A phenylalanine on a strand of the target, a YhcH/YjgK/YiaL family protein from Campylobacterales, lies where all three binding loops of a nanobody meet. The structures and changes in binding described here are computed predictions, not measurements.

Target: MAIITNIKYIQYFFNDSIALKYLYSVCKNGHKNQIRIFNLPLNSFKKEPITDNLFALEQNYITKSRADCFWESHKQYIDIQLHLSGIEQMEFNNINSFKISKPYDAARDLIIYEDNNYSNKIIMQKNDIAIFFPEDAHLGTAMYNKTPSNILKTVIKYPLRLWR

Starting nanobody: QVQLQESGGGLVQAGGSLRLSCAASGSDVDTYDMGWYRQAPGKQRELVAHSSVLDIIKYADSVKGRFTISRDNAKNTVYLQMNSLKPEDTAVYYCNAEFRFFYVEGIDYWGQGTQVTVSS

Co-folded model of the target and the binder:
């Protein structure tokens, strides 16, 4: 079940001290991890190792029309998404509410679903965190209020086998 | 844009080993899905080994247990370790990098290939 929270409260939801330290570091003004993300070119990402088993995908993009977004889920990784700048509309619901559009692509750890208007909508801003588990289909990159926004975000790919 | 240069091909006896290298320039390999493909004369190009941005690795059934794909991000290089080589492994081997960030379209970059010949 998805967790929608904020960097201030993230320690109540999991206790991996190394992952927490990374999340705090990207929020800390002047820290090398924050500077690296804020210097990303538009429409790019950087894969940043955290441990031998954990990494983050640090991203810079512009939100787009919801009609151009897609529904996805993952089997091997939990997404821990932390927003650093911009405003993004996201949607989520249980995978059981969806019809599969593209079957599991193991290399990309990705299932794509047909669009479904039966969803929970959230607005993600600076310091907001969304945790999506394998049962959480989610749609991101959508504009809030029909207004494009430049997003700076980091997504920890957290192996499901290591959760708890 | 990434440029790819393969090396390490050659002639080897059956049962032998080779290590292919794919040196990249212009971009970091860790932001690409990386793959090794091969093409024997008169055949279609086929996937040999694939390593995604998520470090998920896949091999063709014909090479499982014999070939290993790996990355060295410090050298911006991808390797294919080929052990227990068979005459049927004879082909031109190509390195591929695929960039997919927005899931709209994947952009492929290819090296020029390196010949591997396995003699009986």
């Amino acid at each position: 079940m998805a967790i929608i929270t904020n960097i201030k409260y993230i320690q109540y939801f999991f206790n991996d001290s190394i992952a927490l330290k990374y999340l705090y570091s990207v929020c800390k003004n002047g820290h090398k991890n924050q500077i690296r993300i804020f210097n990303l070119p538009l429409n790019s990402f950087k894969k940043e190792p955290i441990t031998d088993n954990l990494f983050a995908l640090e991203q810079n993009y512009i939100t787009k029309s919801r009609a151009d977004c897609f529904w996805e889920s993952h089997k091997q990784y939990i997404d821990i998404q932390l927003h650093l700048s911009g405003i993004e509309q996201m949607e989520f619901n249980n995978i059981n509410s969806f019809k599969i559009s593209k079957p599991y692509d193991a290399a990309r750890d990705l299932i794509i679903y047909e669009d479904n208007n039966y969803s929970n909508k959230i607005i993600m801003q600076k310091n907001d965190i969304a945790i999506f588990f394998p049962e959480d289909a989610h749609l991101g990159t959508a504009m809030y209020n029909k207004t494009p926004s430049n997003i700076l975000k980091t997504v920890i790919k957290y192996p499901l086998r290591l959760w708890r | 844009q990434v440029q790819l240069q393969e090396s390490g091909g050659g002639l080897v006896q059956a049962g032998g080993s080779l290590r292919l290298s794919c040196a990249a320039s212009g971009s970091d390999v860790d932001t690409y899905d990386m793959g090794w493909y091969r093409q024997a004369p008169g055949k279609q190009r086929e996937l040999v080994a694939h390593s995604s941005v998520l470090d998920i690795i896949k091999y063709a059934d014909s090479v499982k247990g014999r070939f290993t794909i790996s990355r060295d991000n410090a050298k911006n290089t991808v390797y294919l370790q080929m052990n227990s080589l068979k005459p049927e492994d004879t082909a031109v081997y190509y390195c591929n990098a695929e960039f997919r960030f927005f899931y709209v379209e994947g952009i492929d970059y290819w090296g020029q290939g390196t010949q591997v010949t396995v003699s009986s």

Numbering runs sequentially along each chain, not by an antibody scheme. Each round edits the working design, meaning the best binder so far.

Would F99L with F101L be a step backward for this binder? Yes, predicted binding worsens greatly. Both CDR3 leucines still meet target F45, but position 101 gives up target N43, S44 and Y61, suggesting that leucine cannot span the surface the ring covers. Binder L54 also loses its backbone hydrogen bond to target Y77. Neither edit stays.

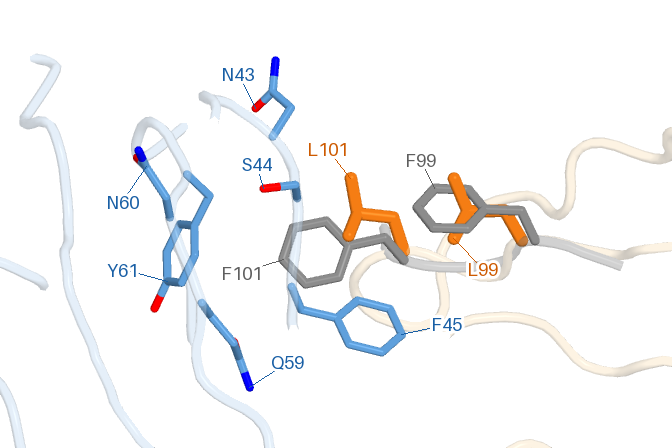
F99L and F101L, with old side chains in gray, new ones in orange, and target residues including N43, F45 and Y61 in blue. The close-ups each come from a single predicted structure, whose polar contacts are dashed; the text goes by what most predictions agree on, which may be fewer bonds.

Could you say whether S52G with F102L is a favourable change? Yes, strongly favourable in the prediction. In CDR2, glycine gives up serine's packing and hydrogen bond with target A107, and binder H50 now rests there. In CDR3, L102 keeps target Y61 and adds a backbone hydrogen bond to target K64, while binder V104 gains target K102 and I112. Smaller side chains may let the loops settle better, though neither edit can be credited alone. Both enter the working design.

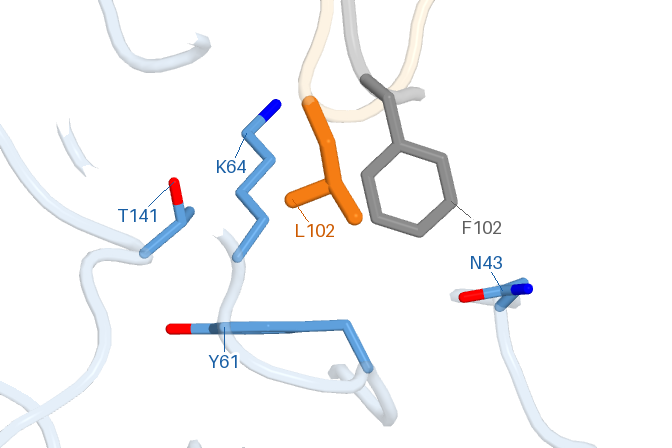
F102L beside target N43, Y61, K64 and T141.

Thinking about L102F with Y103H: worth it? Probably not; binding is predicted to fall, so both are dropped. F102 keeps leucine's contacts and adds target T141, while H103, like the tyrosine, only grazes the target. Binder F101 loses target Y61, perhaps crowded by the neighbouring ring.

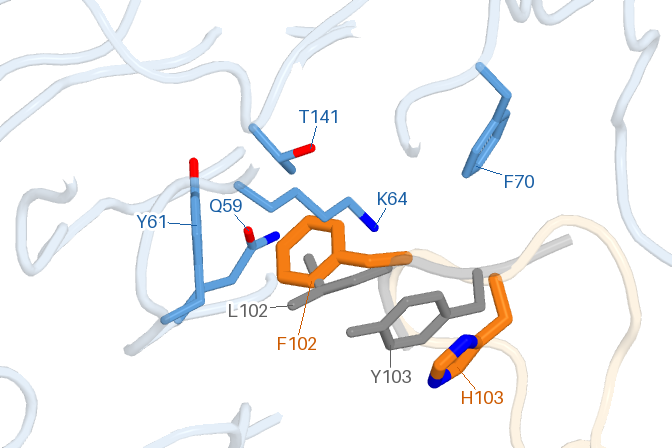
L102F and Y103H near target Y61, K64, F70 and T141.

Following D55N and R100S, how does the binder compare with the working design? It is predicted to bind worse, and is set aside. In CDR2, the salt bridge to target K47 becomes a hydrogen bond. In CDR3, serine removes a positive charge near target R108, but also the packing against it. Binder L102 loses its bond to target K64 too. These losses may outweigh any relief from repulsion.

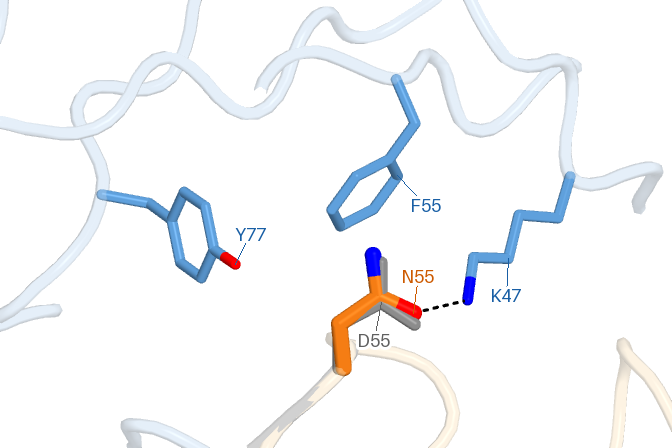
D55N beside target K47, F55 and Y77.

Quick check on F101I with L102Y: gain, loss, or wash? A large predicted loss. I101 holds target F45 but releases N43, S44, Q59 and Y61, again hinting that this position needs a broad ring. Y102 loses both the packing on target Y61 and the bond to K64. The working design stands.

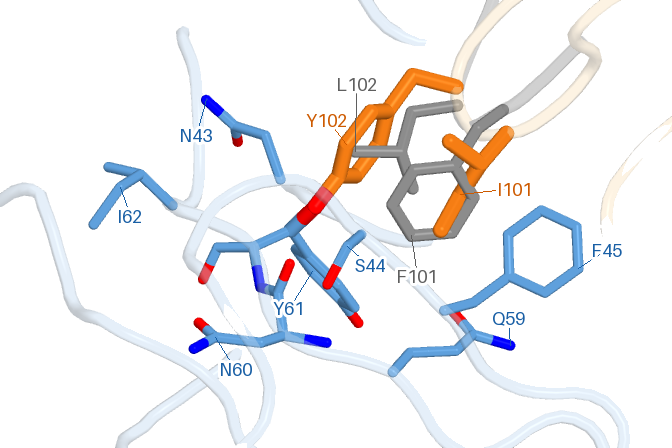
F101I and L102Y among target N43, S44, F45, Q59 and Y61.

How should the variant with I56K and E98K rank against the working design? Far below it in predicted binding, and it cannot be placed reliably on the target. Before the edits, I56 in CDR2 lies against target Q76, A107 and D109, and E98 in CDR3 pairs with target R108. Reversing that charge plausibly brings repulsion, but the new contacts are unknown.

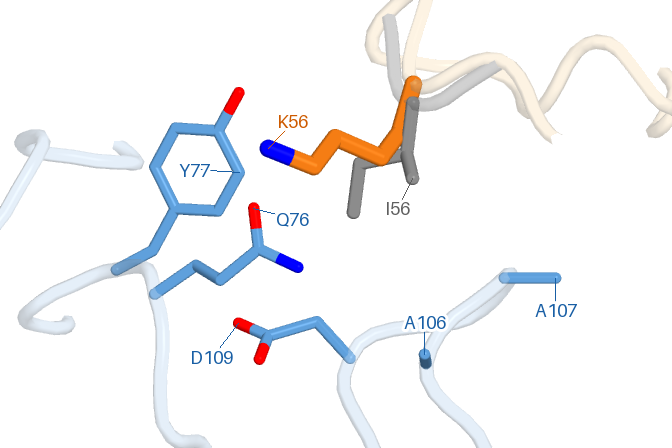
I56K laid onto the earlier design's pose, near target Q76, A107 and D109.

Would T31V with L54V be a step backward? Yes, a long one for predicted binding. Position 31 in CDR1 still touches target F45. In CDR2, V54 keeps target F55 and Y77 but trades K157 for R108, so valine may be too short to fill leucine's place. Both edits are discarded.

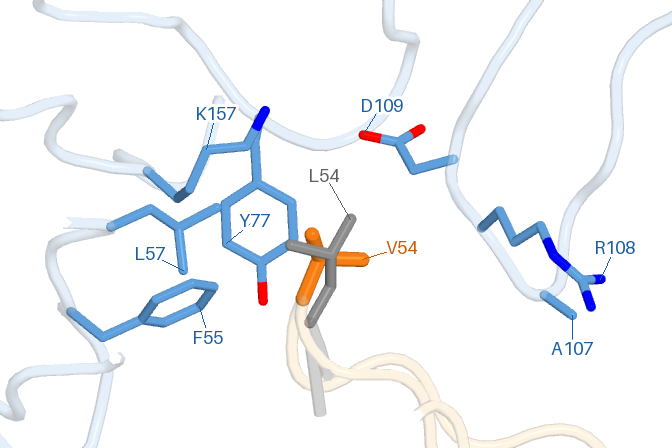
L54V among target F55, Y77, R108 and K157.

May I ask whether D55S with L102S favours binding? No, the prediction is strongly unfavourable, with no dependable binding arrangement. Serine has neither the charge that pairs D55 with target K47 nor the nonpolar bulk that L102 sets against target Y61. Either loss could matter, and neither edit is kept.

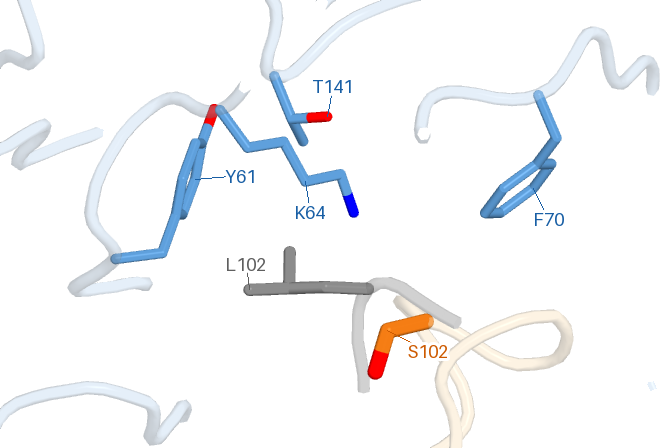
L102S with target Y61, K64, F70 and T141.

What about H50V with E98D: worth it? Probably not; binding is predicted to fall steeply. V50 in CDR2 only brushes target A107, where histidine sits snugly. D98 retains the salt bridge to target R108, but the shorter acid may tug CDR3 out of place: binder L102 loses its bond to target K64, and binder V104 leaves target F70 and K102.

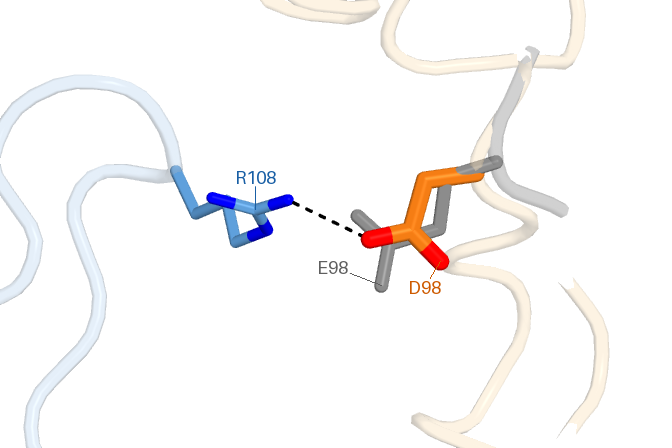
E98D beside target R108.

Following I56H and R100K, how does the binder compare? It is expected to bind far worse than the working design, and its placement is uncertain. Histidine puts a polar ring where isoleucine fits against target Q76, A107 and D109, while lysine keeps a positive charge at the position facing target R108. Without reliable new contacts, the cause stays open.

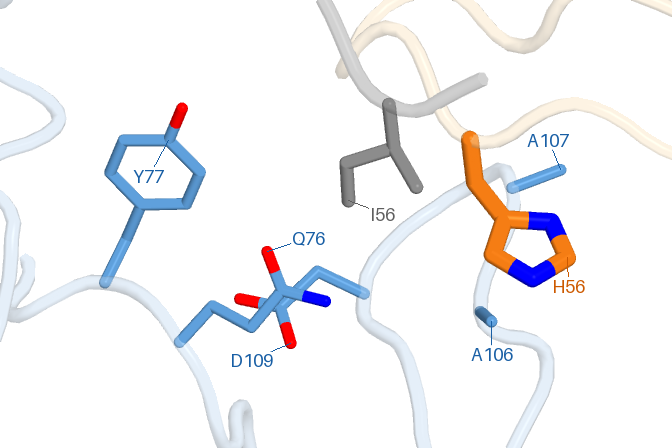
I56H near target Q76, Y77, A107 and D109.

A quick check on K58M with Y103F: gain, loss, or wash? A predicted gain, and both edits join the working design. In CDR2, lysine hardly reaches target A107, whereas methionine lies against A106 and A107, a sensible nonpolar match. Binder H50 adds a hydrogen bond to the A107 backbone. F103 skims target K64 and F70 as tyrosine does, so the contacts point toward M58 without isolating it.

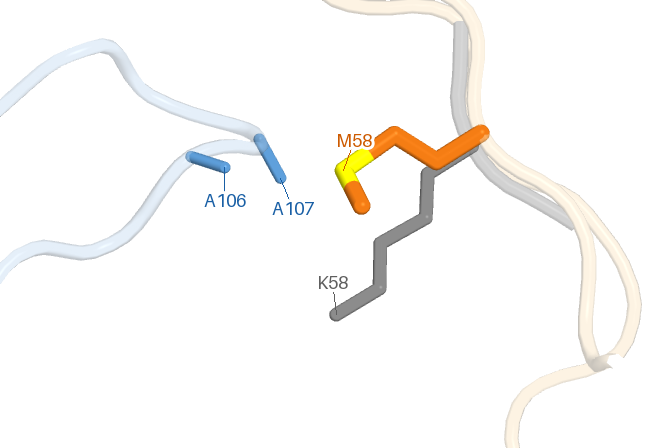
K58M beside target A106 and A107.

Where should V53A with L102Q rank against the working design? Far below it, by prediction. A53 in CDR2 keeps its backbone hydrogen bond to target K47 but no longer reaches F45. Q102 preserves the contacts with target Y61 and K64 and adds T141. Lost cover on F45, or a polar amide in leucine's place, could explain the drop.

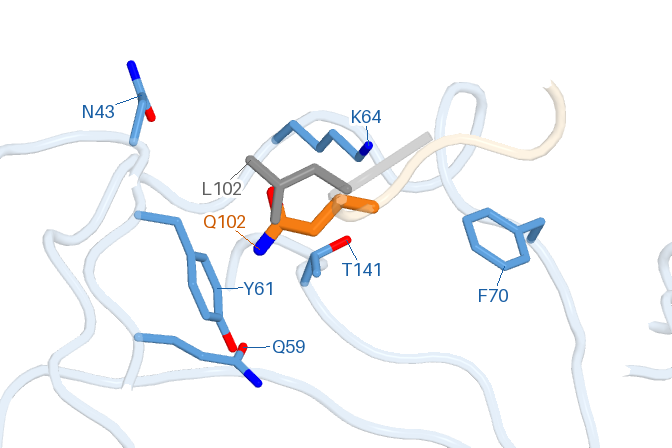
L102Q near target Y61, K64 and T141.

Would D55W with E105W set the binder back? Yes, predicted binding worsens sharply. W55 spreads over target K47, P49, N53, L54 and F55 but forfeits its salt bridge, although binder D30 picks one up with K47. W105 in CDR3 reaches target F70 and L110, where glutamate has no steady partner. Binder L54 loses packing on target Y77, and binder V104 on target F70 and K102, so the bulky rings may disturb their neighbours. Neither stays.

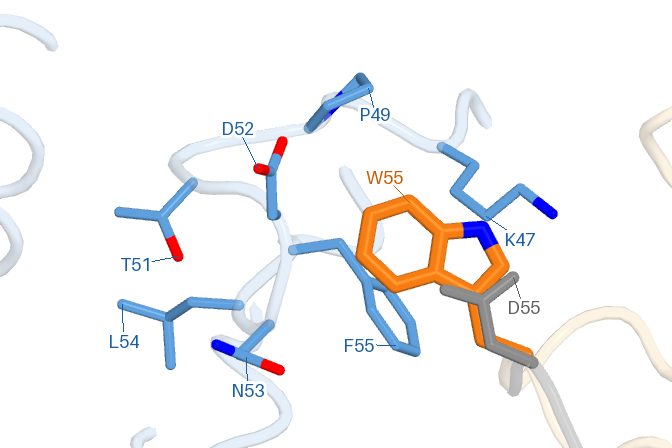
D55W against target K47, P49, N53, L54 and F55.

Could you say whether T31V with M58V is favourable? It is predicted to be neutral, so the working design is unchanged. V31 keeps target F45, while V58 holds target A107 and lets go of A106. Since T31V is tolerated here, L54V becomes the likelier cause of the earlier loss.

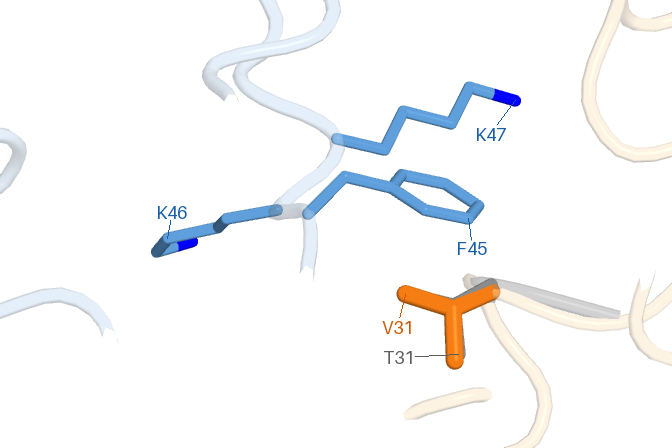
T31V beside target F45, K46 and K47.

Thinking about D30N with L54W: worth it? Probably not; a large fall in binding is predicted. Position 30 in CDR1 remains at the fringe of target K47, now uncharged. W54 keeps leucine's contacts and adds target L57. The contacts do not explain the fall, though the large ring may fit with strain.

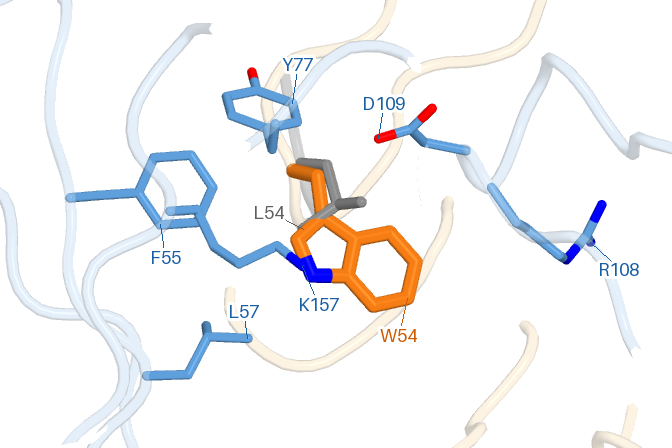
L54W among target F55, L57, Y77 and K157.

Following T31I and L54M, how does the binder compare with the working design? It is predicted to bind comparably, and the edits are not adopted. I31 still rests on target F45, and M54 keeps target F55, Y77 and K157. Flexible methionine, close to leucine in size, seems to fit where valine and tryptophan may not.

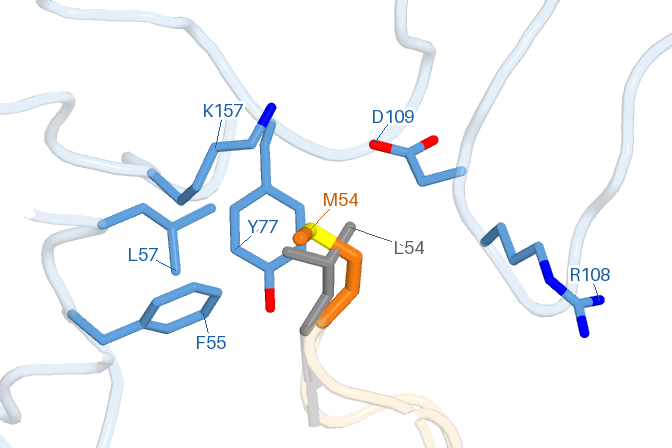
L54M among target F55, Y77 and K157.

The best design overall carries S52G, K58M, F102L and Y103F. Its interface is modelled with confidence, and it is predicted to bind far better than the start.

Final nanobody: QVQLQESGGGLVQAGGSLRLSCAASGSDVDTYDMGWYRQAPGKQRELVAHSGVLDIIMYADSVKGRFTISRDNAKNTVYLQMNSLKPEDTAVYYCNAEFRFLFVEGIDYWGQGTQVTVSS

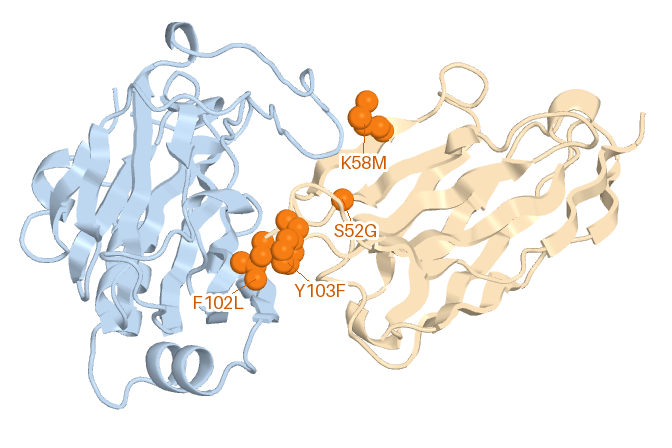
The final complex, with the target in pale blue, the binder in pale orange, and side chains that differ from the start as orange spheres.

What, then, does this target want from a binder? Because the edits come in pairs, preferences at single positions are inferences. The predictions favour nonpolar cover for target F45 from binder V53, F99 and especially aromatic F101, with some freedom at position 31. They favour a medium hydrophobic side chain at binder 54, against target F55, Y77 and K157, and acids facing the target's positive charges: D55 for K47, and E98, alongside the untested D33, for R108.

Around target A107, the favoured binder combination is H50, a small G52, and nonpolar I56 and M58. At binder 102 it is leucine, resting on target Y61 with its backbone bonded to K64. The predictions argue against removing the acids at 55 and 98, shrinking 53 or 101, making 56 polar, or putting tryptophan at 54 or 55 merely to touch more of the target.